An arginine juts from a loop on this target, a LytTR family transcriptional regulator DNA-binding domain-containing protein from Pseudomonadota, and meets two helices of a 75-residue minibinder. Every structure and binding outcome here is a computer prediction, not a measurement.

The target: MDAIASPTLVHIPCVGHQRILLLPESDIHFAYSDVAGVHVRSLEQQADTQLTLKTLEERTALVRCHRQYLVRLSCVAEIKLLDNGLATLLMKTGDSVPVSRRYLKKLKSLLTL

The starting binder: SRLMEYKREINDMLNRIADDLTDEELETLEALDKRLLKAETLSDAMRIGGEMEGLMIEYLPESAARRAARGEPNQ

Predicted starting complex, target first:
């Protein structure tokens, strides 16, 4: 009935000048999209991928927290709860990642909060 | 560029209201956003973005057109 989850990717192919960088899936702390494309962030670097956020959500352990952001929960250093039902995640990279109301309840459940 | 700036403006509008949309409404706007991101001219982007703006207005609970049609003058 329900489909079995797609297998997790071993590497995320990322594009650069005259090269394709193969980042291990486990190195990715979060991913996001904007008008320039889809970006993935590790401790050492940010890279661009031609994969969609939907594919990343389906094929990685990253969890959606905003329409344009996916995160690895184990890489979250701090969660700041806001008065309006929103939240911000402080990642181990030092970056802040937004959590929208649509996703917060599920995120709290996954973090046993 | 003006094309990228326009795309960013539409993206920002969608982000501001996304949590107030149903799953179906958001899916519709996401499909248009995908086409907007692929647009290569400002003219094409504005055509798609205009459709998205119209839907965003229609989807909000306080649609100006719906209020005007009901004759709600205040509040």
């Amino acid at each position: 009935m329900d489909a079995i989850a797609s297998p997790t990717l071993v590497h995320i192919p990322c594009v650069g000048h005259q090269r394709i960088l193969l980042l291990p899936e486990s190195d990715i702390h979060f991913a996001y999209s904007d008008v320039a494309g889809v970006h993935v962030r590790s401790l050492e670097q940010q890279a661009d991928t031609q994969l969609t956020l939907k594919t990343l959500e389906e094929r990685t352990a990253l969890v959606r927290c905003h329409r344009q952001y996916l995160v690895r929960l184990s890489c979250v250093a701090e969660i700041k709860l806001l008065d309006n039902g929103l939240a911000t995640l402080l990642m181990k990279t030092g970056d802040s990642v937004p959590v929208s109301r649509r996703y917060l309840k599920k995120l709290k459940s996954l973090l046993t909060l | 560029s003006r094309l990228m700036e326009y795309k960013r403006e539409i993206n920002d509008m969608l982000n501001r209201i996304a949590d107030d949309l149903t799953d179906e409404e958001l899916e519709t706007l996401e499909a248009l956003d995908k086409r907007l991101l692929k647009a290569e001219t400002l003219s094409d982007a504005m055509r798609i973005g205009g459709e998205m703006e119209g839907l965003m207005i229609e989807y909000l609970p306080e649609s100006a057109a719906r209020r005007a049609a009901r004759g709600e003058p205040n509040q």

That arginine is the target's Arg67. To one side of it lies the hydrophobic Val35, and to the other a stretch comprising Ser100, Arg101 and Arg102. Every swap below is in the binder, and each design is built from, and compared with, the best design so far.

## Design 1: K7N and D20T

With K7N and D20T, both in helix 1, predicted binding is greatly reduced. Lys7 originally rests against the target's Val35, and Asp20 forms a salt bridge with its Arg101. The variant has no reliable pose, so its contacts are unknown, but a shorter side chain at 7 and a lost charge at 20 could both cost it.

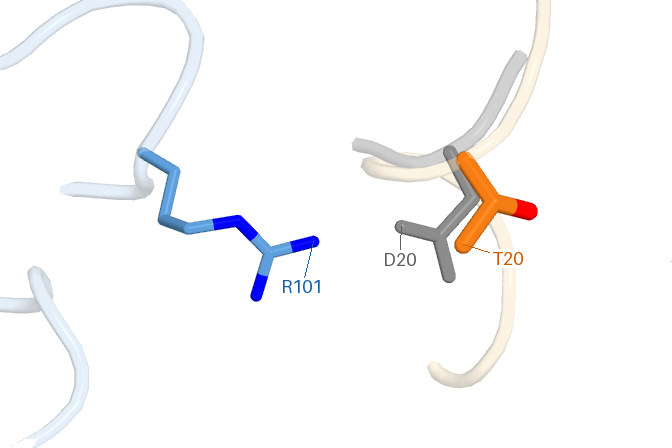
D20T near the target's Arg101, overlaid on the earlier pose, with the old side chain gray, the new one orange and target residues blue. Throughout, dashed lines are the polar contacts of just the one model drawn; the discussion ignores those that don't recur across predictions.

## Design 2: L14F, A18G and L21R

L14F and A18G in helix 1, plus L21R in the following loop, come out far behind in the prediction. Leu14 lies against the target's Arg67, while Ala18 and Leu21 hydrogen-bond to its Arg102 through their backbones. No convincing complex emerges. Glycine may loosen the helix, and the new arginine may repel Arg102.

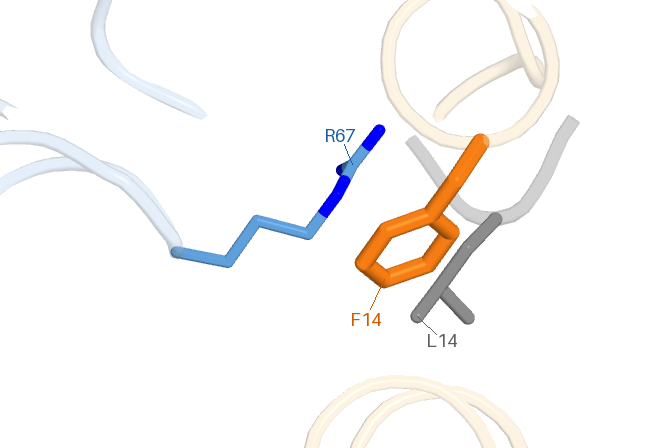
L14F beside the target's Arg67.

## Design 3: E30R and L37V

Two helix 2 swaps, E30R and L37V, make a much poorer predicted binder, with no settled pose. Glu30 had paired with the target's Arg67, and Leu37 had covered its Val35. Turning a salt bridge into a meeting of positive charges is the likelier problem, though the swaps are not tested separately.

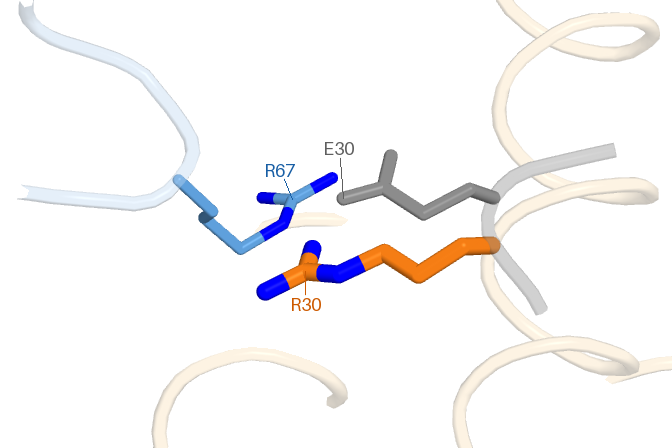
E30R overlaid on the earlier pose, with the target's Arg67.

## Design 4: L21F and P61A

L21F in the loop and P61A in helix 3 improve predicted binding. Phe21 keeps leucine's backbone hydrogen bond to the target's Arg102, and position 61 makes no lasting target contact either way, so the contacts don't explain the gain. Both swaps carry forward.

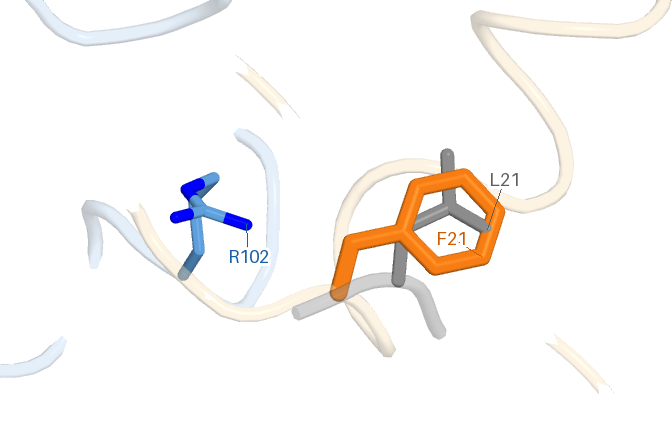
L21F next to the target's Arg102.

## Design 5: N11W and A18W

After N11W and A18W in helix 1, predicted binding falls sharply. Asn11 had hydrogen-bonded to the target's Arg67 and Gln68, and Ala18's backbone to its Arg102. The binder can no longer be placed with confidence, perhaps because two bulky rings crowd a close polar fit.

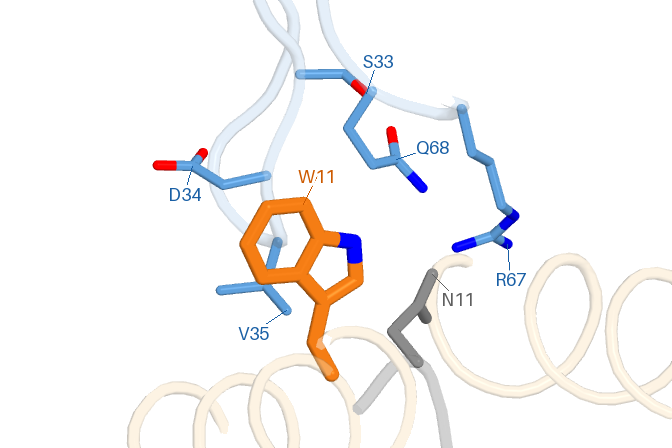
N11W with the target's Ser33, Asp34, Val35, Arg67 and Gln68.

## Design 6: M4Q, A18L and L26F

M4Q and A18L in helix 1, with L26F in helix 2, leave this design far behind in the prediction and its pose uncertain. Glutamine makes Met4's contact site on the target's Val35 more polar. The other two swaps add bulk where Ala18 and Leu26 met its Arg102, which may leave that arginine too little room.

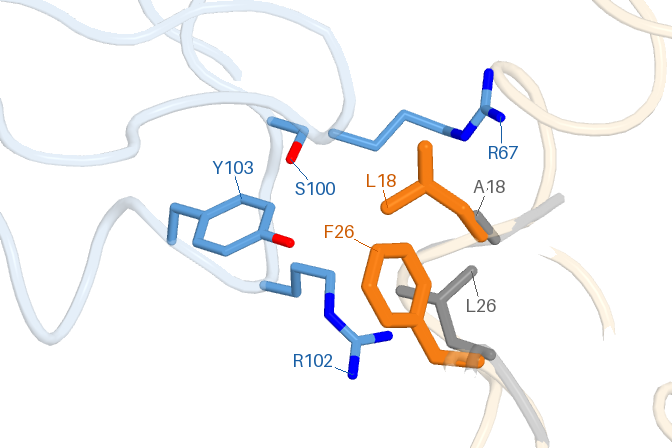
A18L and L26F overlaid on the earlier pose, with the target's Arg67, Ser100, Arg102 and Tyr103.

## Design 7: N11W, D19V and F21Y

Combining N11W and D19V in helix 1 with F21Y in the loop gives a far poorer predicted binder that finds no dependable pose. Asp19 had hydrogen-bonded to the target's Ser100 and to the backbone of Arg101 and Arg102, which valine's side chain cannot do. Asn11's amide is gone too, so little can be said about tyrosine at 21.

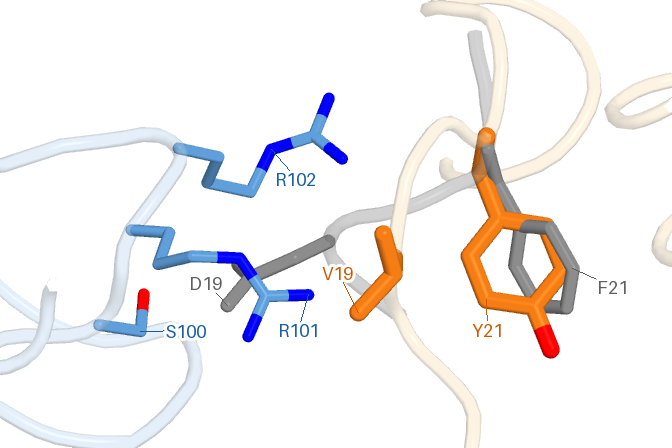
D19V and F21Y overlaid on the earlier pose, with the target's Ser100, Arg101 and Arg102.

## Design 8: D33F

D33F, alone in helix 2, comes out ahead in the prediction. Asp33 had a salt bridge with the target's Arg67, whereas phenylalanine only brushes Val35, Arg67 and Gln68. The binder's Asp19 also loses its bond to Ser100. These contacts don't readily explain the gain, though Glu30 may already give Arg67 enough countercharge. This becomes the best design so far.

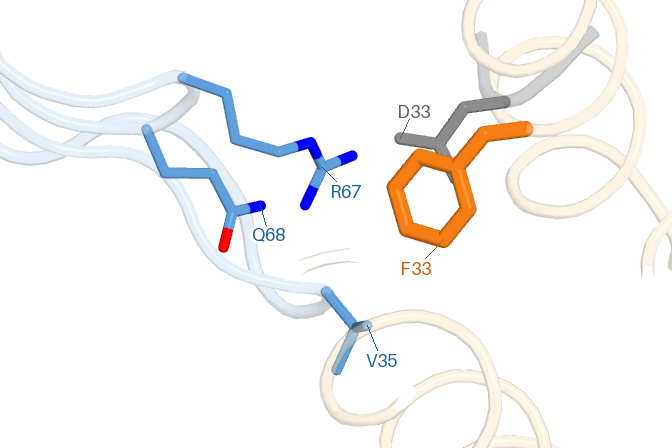
D33F among the target's Val35, Arg67 and Gln68.

## Design 9: L14E and D19Y

Predicted binding drops steeply with L14E and D19Y in helix 1, and no trustworthy pose remains. Glutamate replaces the nonpolar surface that Leu14 offered the target's Arg67. Tyrosine, like valine earlier, lacks the compact carboxylate with which Asp19 holds the backbone of Arg101 and Arg102. Either loss could be responsible.

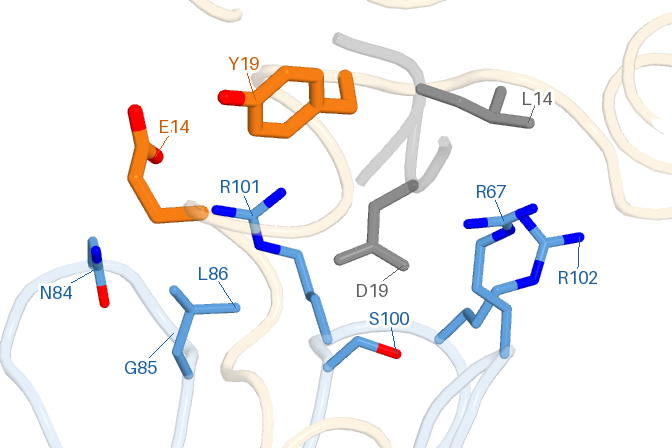
D19Y and L14E overlaid on the earlier pose, with the target's Arg67, Asn84, Gly85, Leu86, Ser100, Arg101 and Arg102.

## Design 10: E62H

E62H in helix 3 leaves predicted binding essentially unchanged. Neither side chain makes a steady contact with the target. The binder's Asp19 regains its bond to Ser100 without evident benefit, and the swap is not kept.

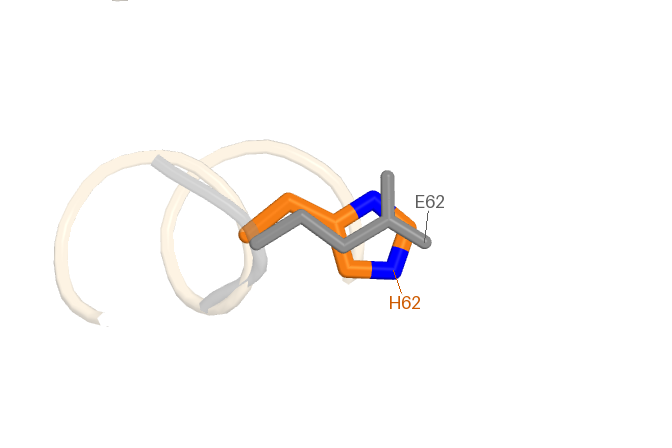
E62H, with no target residue close enough to draw.

## Design 11: N11D, L26E and L37I

With N11D in helix 1 and L26E and L37I in helix 2, the design is a much poorer predicted binder. Yet its contacts look attractive. Asp11 forms a salt bridge with the target's Arg67 and still bonds to Gln68, Glu26 turns leucine's packing against Arg102 into another salt bridge, and Ile37 stays on Val35. One possibility is that stripping water from the new charges costs more than pairing them returns.

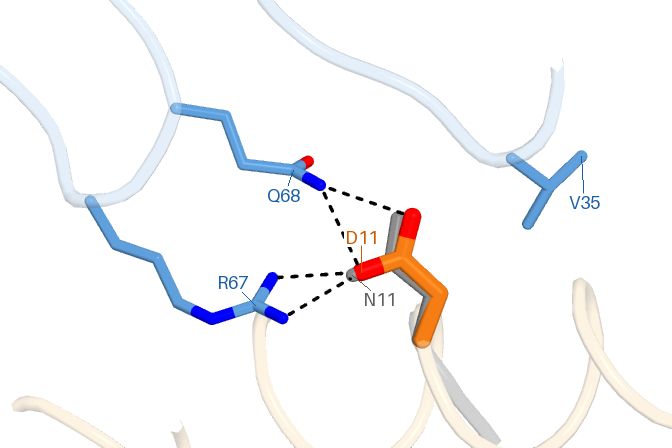
N11D with the target's Val35, Arg67 and Gln68.

## Design 12: N15D, E30D and F33M

N15D in helix 1, joined by E30D and F33M in helix 2, greatly reduces predicted binding. Asn15 had hydrogen-bonded to the target's Arg67 and Gln68, while Asp15 bonds to His66 and forms a salt bridge with Arg67. Asp30 keeps its salt bridge, but Met33 has no steady contact. The binder's Lys7 and Arg8 also leave Val35, hinting at a shift that the added charge pairing cannot offset.

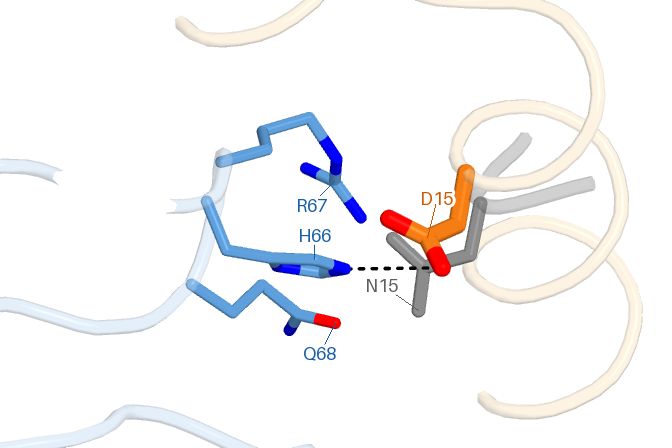
N15D with the target's His66, Arg67 and Gln68.

## Design 13: N15V

On its own, N15V in helix 1 falls far behind in the prediction and yields no credible pose. Valine cannot make asparagine's side-chain hydrogen bonds to the target's Arg67 and Gln68. Together with the aspartate variant, this suggests that the position suits a neutral amide, which both donates and accepts hydrogen bonds.

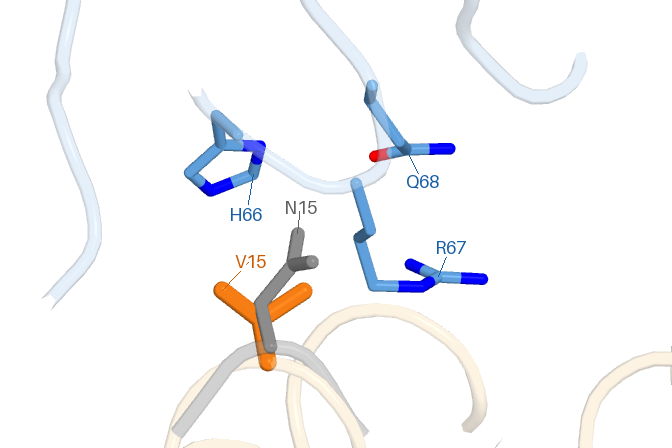
N15V overlaid on the earlier pose, with the target's His66, Arg67 and Gln68.

## Design 14: K34D, L37V and D44E

K34D and L37V in helix 2, with D44E in helix 3, make a better predicted binder, and all three are kept. Val37 sits against the target's Val35 as leucine did, while binder positions 34 and 44 have no regular target contact before or after. Phe33 now settles onto Val35, and Asp19 recovers its bond to Ser100. No single swap can take the credit, but valine's acceptance here points further toward E30R as the trouble in design 3.

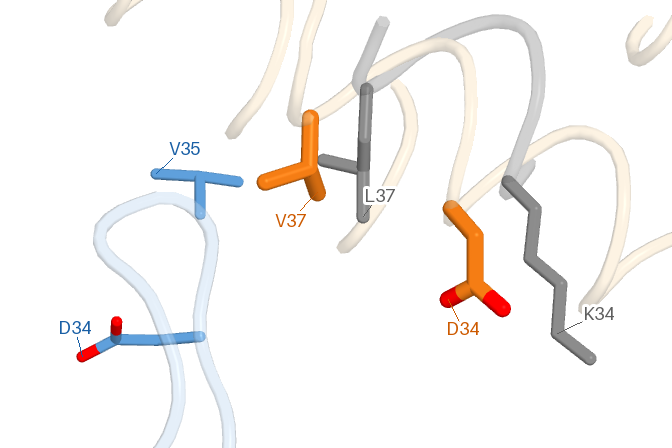
L37V and K34D with the target's Asp34 and Val35.

## Design 15: K7M and L26M

Predicted binding is reduced by K7M in helix 1 and L26M in helix 2. Met7 preserves lysine's contact with the target's Val35, but Met26 only grazes Arg67 and Arg102, where leucine sat firmly against Arg102. The binder's Phe33 slips off Val35, and Asp19 loses its Ser100 bond and its packing against Arg102. The fit appears looser at both ends.

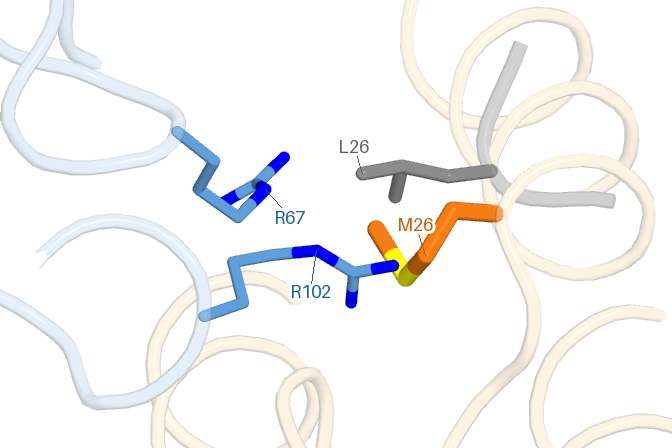
L26M near the target's Arg67 and Arg102.

## Design 16: F21L

F21L restores the loop's original leucine, and predicted binding stays about level. The backbone hydrogen bond to the target's Arg102 persists, although Phe33 loses its packing against Val35. The ring at 21 seems dispensable in this setting, but the swap brings no gain and is not kept.

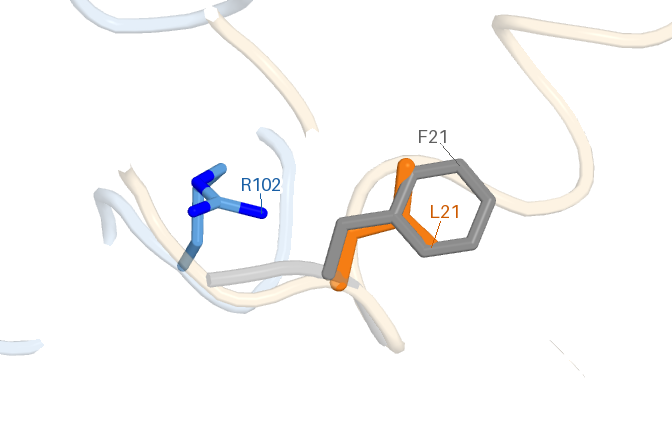
F21L beside the target's Arg102.

## What the target wants

Design 14 is the best overall, carrying L21F, D33F, K34D, L37V, D44E and P61A. Its predicted binding is greatly improved over the start, with a confidently modelled interface.

The final binder: SRLMEYKREINDMLNRIADDFTDEELETLEALFDRLVKAETLSEAMRIGGEMEGLMIEYLAESAARRAARGEPNQ

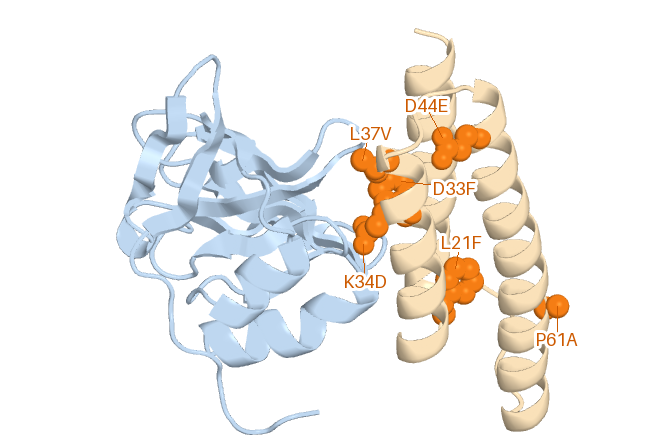
The whole final complex, with the target pale blue, the binder pale orange and side chains that differ from the start as orange spheres.

Around the target's Arg67 and Gln68, the predictions favor neutral amides at binder positions 11 and 15, leucine at 14 and an acidic partner at 30. The evidence is most direct for Asn15, since the others change only alongside other swaps.

At the target's Ser100, Arg101 and Arg102, they favor keeping Asp19 for hydrogen bonds, Asp20 and Asp23 for salt bridges, a small Ala18 and Leu26 for packing. Position 21 bonds through its backbone and accepts leucine or phenylalanine. The target's Val35 is best served by nonpolar cover from Met4, Phe33, Val37 and the hydrocarbon stems of Lys7 and Arg8.

The predictions discourage bulk at 11, 18 and 19, and new positive charges facing the arginines. Extra acids are no shortcut either: designs that add salt bridges to this arginine-rich site fall far behind, while giving one up at position 33 improves predicted binding.